# Side chains at the interface of a minibinder and a DUF6285 protein

The starting design was a 65-residue minibinder that laid its second and third helices, and the loop between them, against a largely helical surface of its target, a DUF6285 domain-containing protein from Pseudomonadota. Nothing was measured in the laboratory: all structures and effects on binding were computed.

Target sequence: MNREEEMLSAEVSTDSLLSAVKSFLIESAAPHLEGRDRFNARVAANVLGIIQREQTIRPALQTLDQDAAARWLPDLDADANIVQQLSLALARREIENESGIFDYLKARQLLVTAINNPKYASRAIAKQRWQSN

Starting design: MDEIQLLHDEMESAIEKLAKRGDEKSEELKELAELYKASGVDFATAFENDLQLLIEFLKEFLSSE

Co-folded model of the target and the binder:
Amino acid sequence: MNREEEMLSAEVSTDSLLSAVKSFLIESAAPHLEGRDRFNARVAANVLGIIQREQTIRPALQTLDQDAAARWLPDLDADANIVQQLSLALARREIENESGIFDYLKARQLLVTAINNPKYASRAIAKQRWQSN
Amino acid sequence: MDEIQLLHDEMESAIEKLAKRGDEKSEELKELAELYKASGVDFATAFENDLQLLIEFLKEFLSSE
């Protein structure tokens, strides 16, 4: 697959379709709805936002997890669940609980909360503290 | 589902122990655990492995001190 095919695939993407539906729900539908229907329209738009952010952030999560596997799980099958295998390795004392794992956990959780709850107050505080150096 | 609830209970217990220690690294770990709570129980199946990893890390940290 060349770069042009990847760019064209990204332009005709789930993100564009989700943005169109999300915009409809917020700008066209919700203002003309009342009660439970209005609330549900706003919840649906929020869910679409979560899906969009997951698709955008997923490559960074994959890279972070792959780097962790290369560092701590050198014989891992390509299809294995990296997070699950890391937890098993820690439980079995096959890898040491070192500061690198803590750094991985912090970086990973910043990405996960960027998907699920980017405006959570504790996230902003943690991000500032962990990235202040 | 009982497994997910067990993991949440273990996380809350670890947060309490970290709060009692009060040192700087324990406060950092507590902040991390609070972010796991914010990660969304709504994707519980997708994040069960994340919770298990955090719990194993915390168990070793708490037992080493």

On binder helix 2, Leu32 and Leu35 lay against a surface that included target Gln109 and Trp130. On helix 3, Leu53 and Phe57 covered a mostly nonpolar patch around target Leu105, while binder Asp50 formed a salt bridge with target Arg108. Each variant was made from the best design so far, called the baseline, and compared with it.

## The surface around target Phe102

The first variant changed binder Glu28 to Tyr and Tyr36 to Asp, which lowered the predicted affinity. Glu28 had rested on target Phe102, and Tyr36 on target Gln109. The variant could not be placed reliably on the target, so its contacts were unknown, and neither swap could be blamed alone.

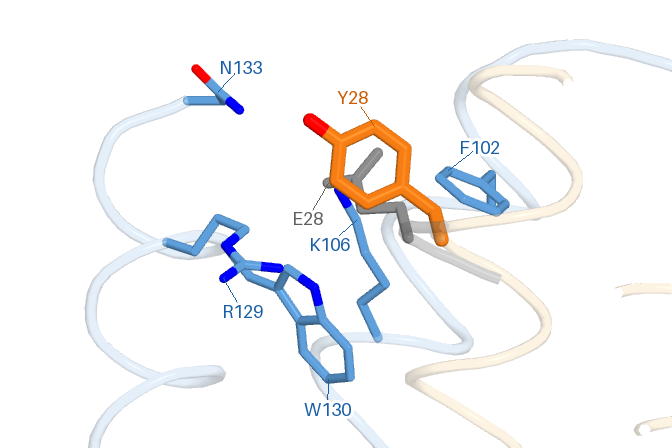
Binder Glu28 to Tyr near target Phe102, Lys106 and Trp130, with the old side chain gray, the new one orange and target residues blue. The close-ups each come from a single predicted structure, whose polar contacts are dashed; the text counts only contacts that most of the models share.

Swapping Glu28 to Leu and Leu29 to Met gave a binder predicted to be poorer than the baseline. Both original residues had touched target Phe102. Although nonpolar side chains generally suit an aromatic ring, this pair yielded no dependable model of the complex.

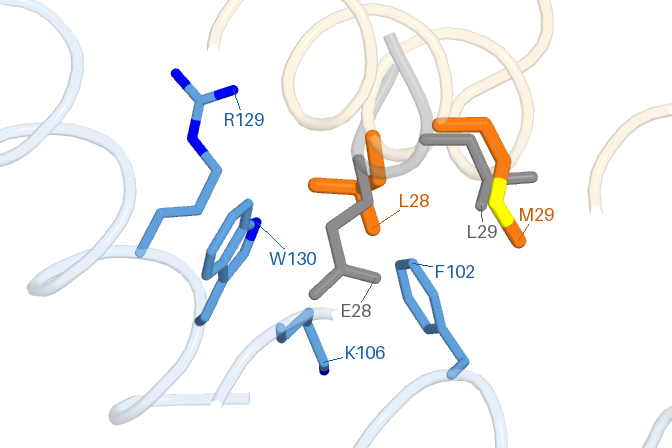
Binder Glu28 to Leu and Leu29 to Met beside target Phe102, Lys106 and Trp130.

The binder bearing Gln52 to Ser and Phe57 to Leu was predicted to engage the target less tightly. Gln52 had met target Ser87, and Phe57 had covered target Asn97, Ile101, Phe102 and Leu105. The new arrangement was uncertain, but either smaller side chain may have left surface uncovered.

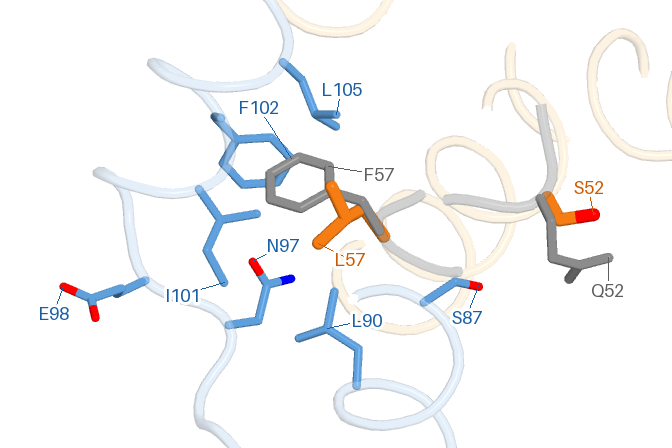
Binder Gln52 to Ser and Phe57 to Leu with target Ser87, Ile101 and Phe102.

## The helical faces and their edges

For Leu53 to Ser, the predicted outcome was a loss of affinity. Leucine had nestled among target Val83, Leu86, Ser87 and Leu105. Serine is small and polar, and probably could not fill that site, although its position was unresolved.

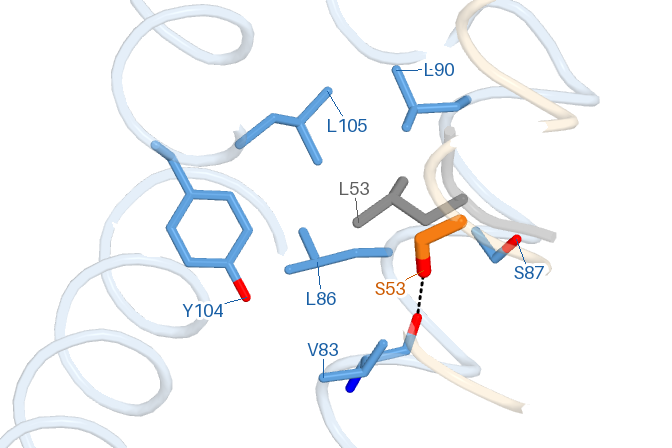
Binder Leu53 to Ser among target Val83, Leu86, Ser87 and Leu105.

With Ser39 to Asn and Glu56 to Leu, computed affinity fell below the baseline's. Ser39 had made a hydrogen bond to target Gln109 and a backbone hydrogen bond to target Asn116, while Glu56 had lain against target Ser87 and Ala91. No trustworthy structure emerged to show which swap mattered.

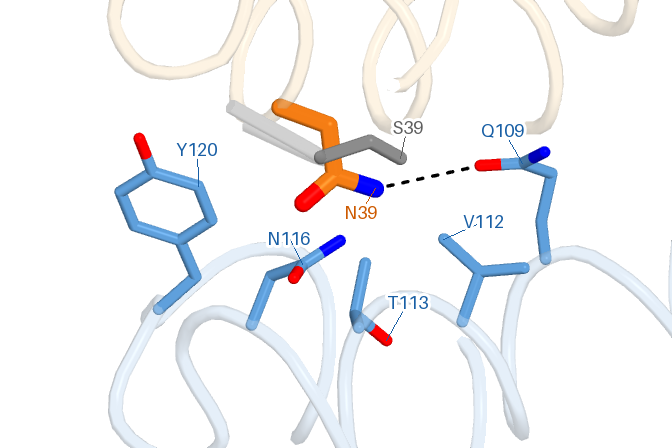
Binder Ser39 to Asn near target Gln109, Thr113 and Asn116.

Leu32 to Lys was expected to make a poorer binder. The leucine had been surrounded by target Phe102, Leu105, Gln109 and Trp130. The variant had no well-defined placement, but the cost of burying a charge among mostly nonpolar neighbours would account for the result.

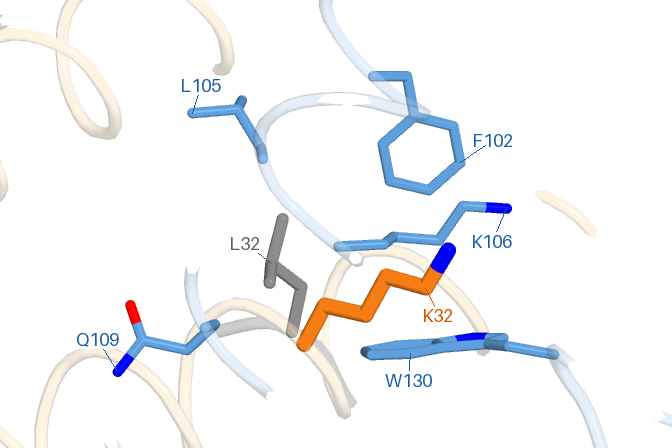
Binder Leu32 to Lys, overlaid on the earlier design's pose, with target Phe102, Leu105 and Trp130.

With Asn49 to Asp, the binder was modelled to hold the target about as tightly as the baseline did. Asparagine had touched target Val83 and Gln84; aspartate kept Val83 and hydrogen-bonded to target Asn81. Binder Leu53 also gained a backbone hydrogen bond to target Ser87. Such bonds may merely replace bonds to water, and the swap was not kept.

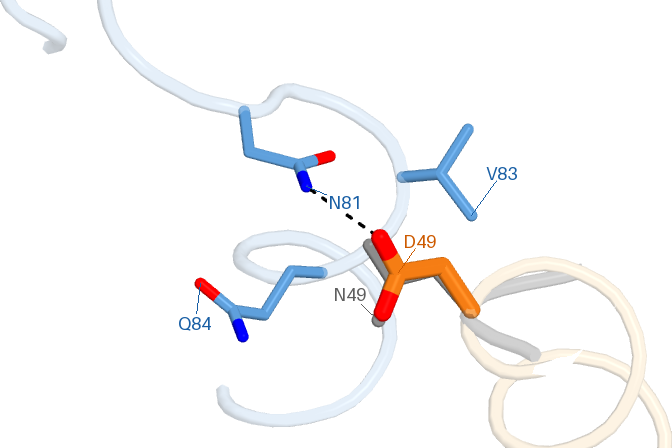
Binder Asn49 to Asp beside target Asn81, Val83 and Gln84.

The prediction for Glu56 to Lys was a loss of affinity, leaving the starting design as the baseline. Glutamate had leaned on target Ser87 and Ala91, and the lysine's contacts could not be established. The charge reversal may have been unfavorable, but the old contacts did not show why.

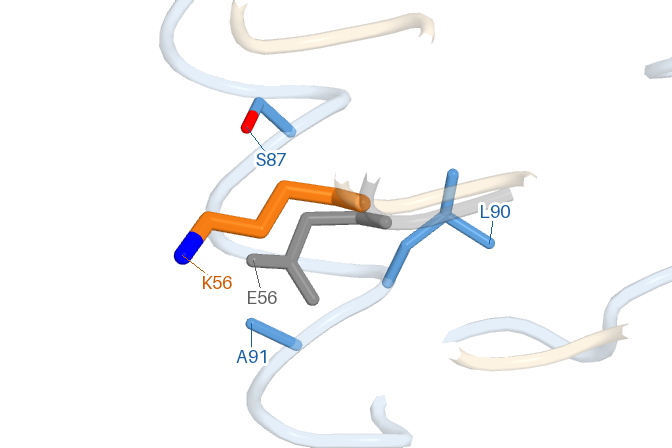
Binder Glu56 to Lys next to target Ser87, Leu90 and Ala91.

## The binder's loop and its flanking helices

Together, Ser39 to Asp and Phe57 to Tyr raised the predicted affinity greatly, and this variant became the baseline. Tyr57 preserved the ring's packing and made a hydrogen bond to target Asn97 in place of the earlier backbone one. Asp39 gave up serine's hydrogen bonds and only grazed target Asn117. Among other shifts, binder Leu35 gained a backbone hydrogen bond to target Gln109 and left target Thr113. Tyrosine plausibly suited a nonpolar patch with a polar rim, but the loop swap may have contributed too.

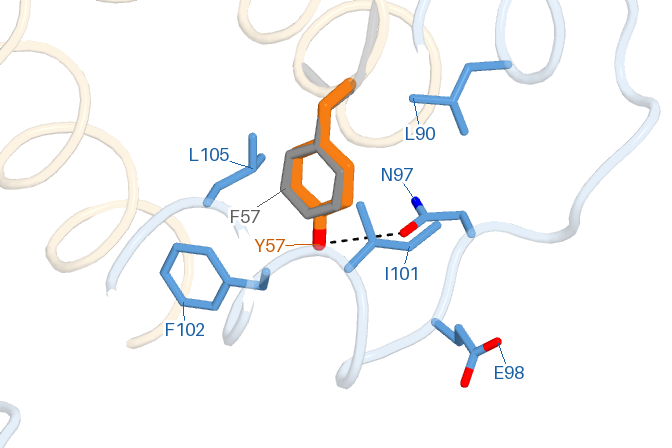
Binder Phe57 to Tyr against target Asn97, Ile101, Phe102 and Leu105.

Leu35 to Val with Gln52 to Asp gave a far poorer predicted binder. Leu35 had reached target Gln109, Ser122, Arg123 and Trp130, whereas Gln52 had only brushed target Ser87. Valine's shorter reach was thus a plausible cause, though the swaps were not separated and the resulting geometry was unclear.

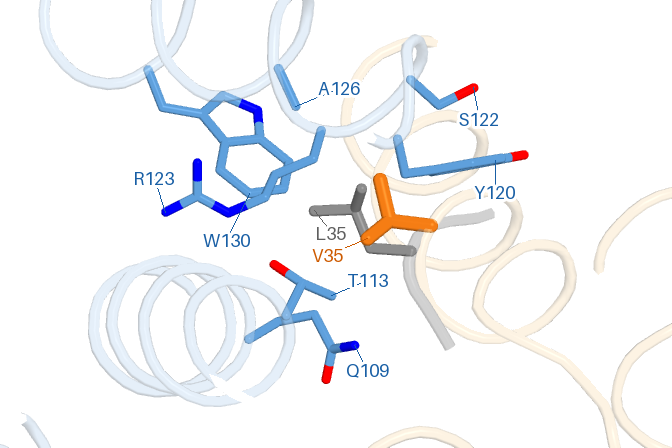
Binder Leu35 to Val among target Gln109, Ser122, Arg123 and Trp130.

The binder carrying Leu53 to Gln was computed to bind far less tightly. No reliable complex was obtained, but the patch formed by target Val83, Leu86 and Leu105, where leucine had sat, probably offered a polar amide too few partners.

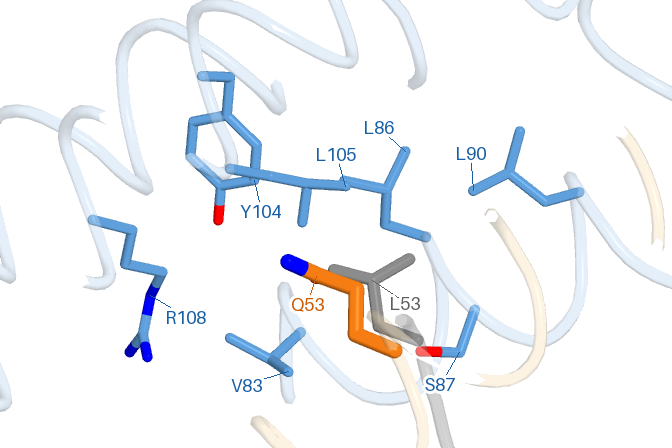
Binder Leu53 to Gln with target Val83, Leu86, Ser87 and Leu105.

For Leu29 to Val, the predicted outcome was a gain of affinity, and the swap joined the baseline. Valine touched target Phe102, as leucine had. Binder Tyr57 lost its hydrogen bond to target Asn97, and binder Glu60 lost contact with target Leu90. These changes did not explain the gain, but suggested that the tyrosine's hydrogen bond was dispensable.

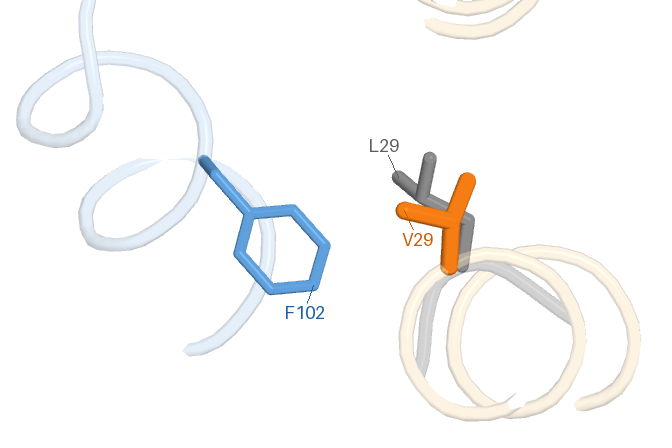
Binder Leu29 to Val beside target Phe102.

## The surface around target Leu105 and Gln109

Changing Leu53 to Ile and Tyr57 to Leu lowered the modelled affinity sharply. Ile53 kept the same target neighbours, while Leu57 lost target Leu105 and picked up Leu90. Contacts along binder helix 2 shifted too, with Lys25 leaving target Phe102. Either the missing ring or isoleucine's different branching could have spoiled the fit.

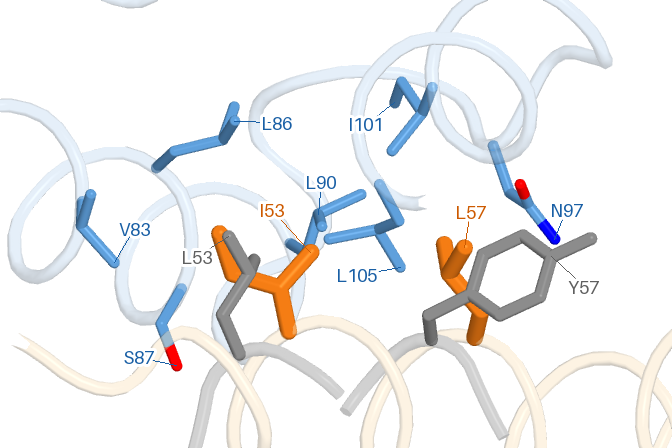
Binder Leu53 to Ile and Tyr57 to Leu near target Leu86, Leu90, Ile101 and Leu105.

Tyr36 to Val was predicted to make a far poorer binder. Valine still touched target Gln109, but binder Glu31, Ala38 and Val41 lost their respective contacts with target Trp130, Tyr120 and Ile50, while binder Leu35 and Asp39 gained others. The large ring may have helped position the helix and the adjoining loop.

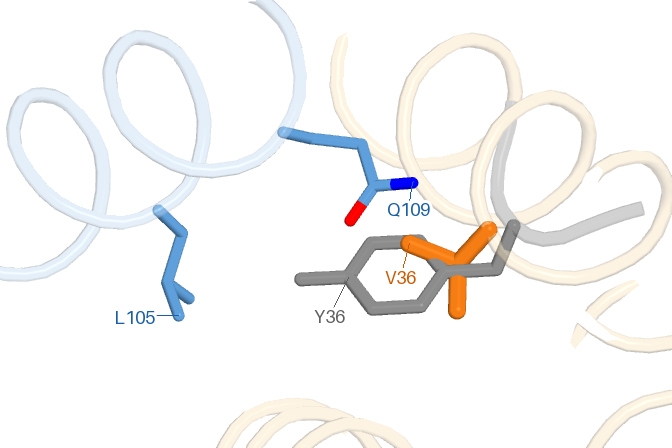
Binder Tyr36 to Val beside target Leu105 and Gln109.

The binder bearing Glu28 to Leu and Leu32 to Phe was expected to engage the target much less tightly. Leu28 lost glutamate's salt bridge to target Lys106 and made only glancing contacts. Phe32 kept leucine's neighbours, although contacts elsewhere rearranged. The lost charge pair, crowding by the larger ring, or both could have been responsible.

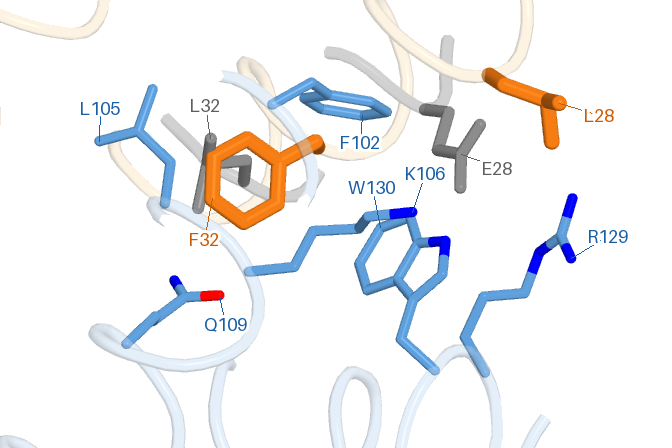
Binder Glu28 to Leu and Leu32 to Phe with target Phe102, Lys106 and Trp130.

The prediction for Leu53 to Tyr was a large loss of affinity, so the baseline again stood. The variant's placement was uncertain, but tyrosine was probably too bulky for leucine's space among target Val83, Leu86, Ser87 and Leu105.

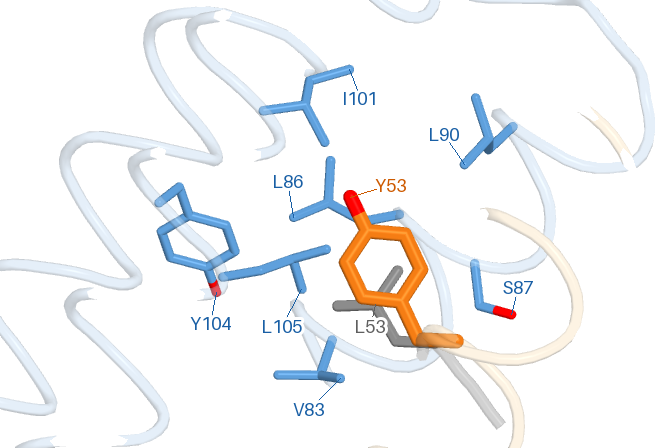
Binder Leu53 to Tyr among target Val83, Leu86, Tyr104 and Leu105.

## The flanks near target Trp130 and Asn97

With Glu31 to Leu and Phe43 to Ser, predicted affinity rose, and both swaps entered the baseline. Leu31 gave up a salt bridge to target Arg129, kept target Ala126 and Trp130, and added Ile125. Binder Glu28 now paired with that arginine and hydrogen-bonded to the tryptophan. Phe43 had scarcely reached target Ile50, and Ser43 made no lasting contact. Added nonpolar packing, with the arginine still paired, offered one explanation, but neither swap was tried alone.

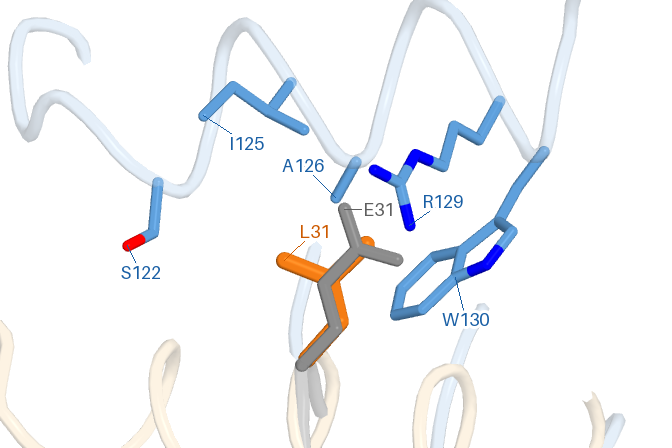
Binder Glu31 to Leu against target Ile125, Ala126, Arg129 and Trp130.

Asp39 to Glu with Tyr57 to Met gave a poorer predicted binder and was set aside. Glu39 went beyond aspartate's faint contacts, hydrogen-bonding to target Gln109 and touching Val112, while binder Leu35 lost its backbone bond to that glutamine. Met57 kept tyrosine's neighbours and added a backbone hydrogen bond to target Asn97. With further contacts gained elsewhere, the structure gave no clear reason for the decline.

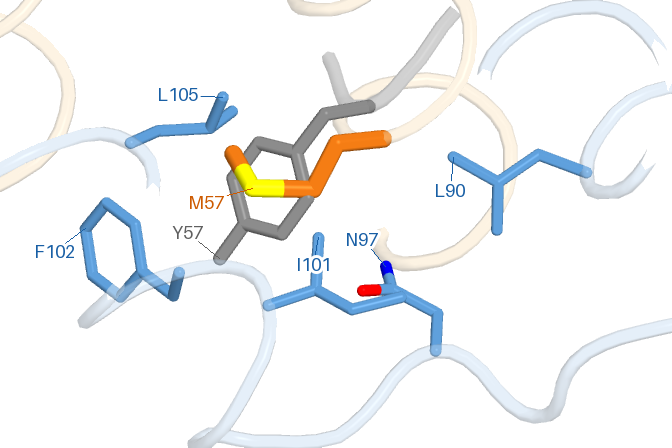
Binder Tyr57 to Met near target Asn97, Ile101, Phe102 and Leu105.

## The whole interface

The best design carried Leu29 to Val, Glu31 to Leu, Ser39 to Asp, Phe43 to Ser and Phe57 to Tyr, and was predicted to bind far better than the starting design.

Final design: MDEIQLLHDEMESAIEKLAKRGDEKSEEVKLLAELYKADGVDSATAFENDLQLLIEYLKEFLSSE

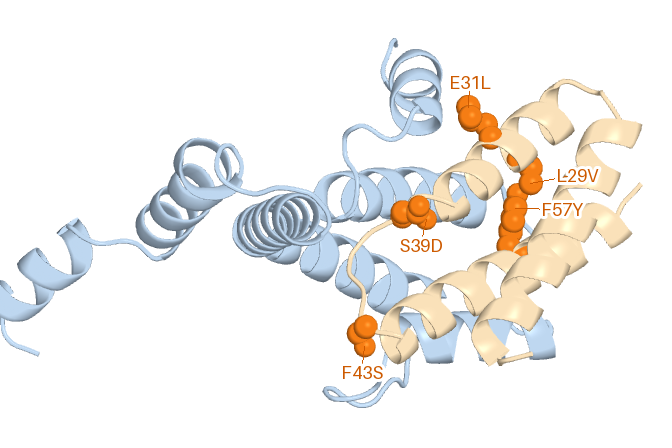
The final complex, with the target pale blue, the binder pale orange and side chains that differ from the start as orange spheres.

The predictions favored a binder whose interface rested on leucines at positions 32, 35 and 53, with tyrosines at 36 and 57, covering the target around Phe102, Leu105, Gln109 and Trp130. The evidence was firmest for binder Leu53, where small, polar and bulky replacements each lowered predicted affinity. Support for Leu35 and for a ring at 57 came only from paired swaps.

Around this core, the predictions favored valine at binder position 29 and, as pairs, Leu31 with Ser43 and Asp39 with Tyr57. The best design also matched acidic Glu28, Asp50 and Glu60 to target Arg129, Arg108 and Arg93, respectively, although the last two acids were never varied. The predictions argued against lysine at binder positions 32 or 56, against shrinking Tyr36, and, less directly, against giving up the charge of Glu28.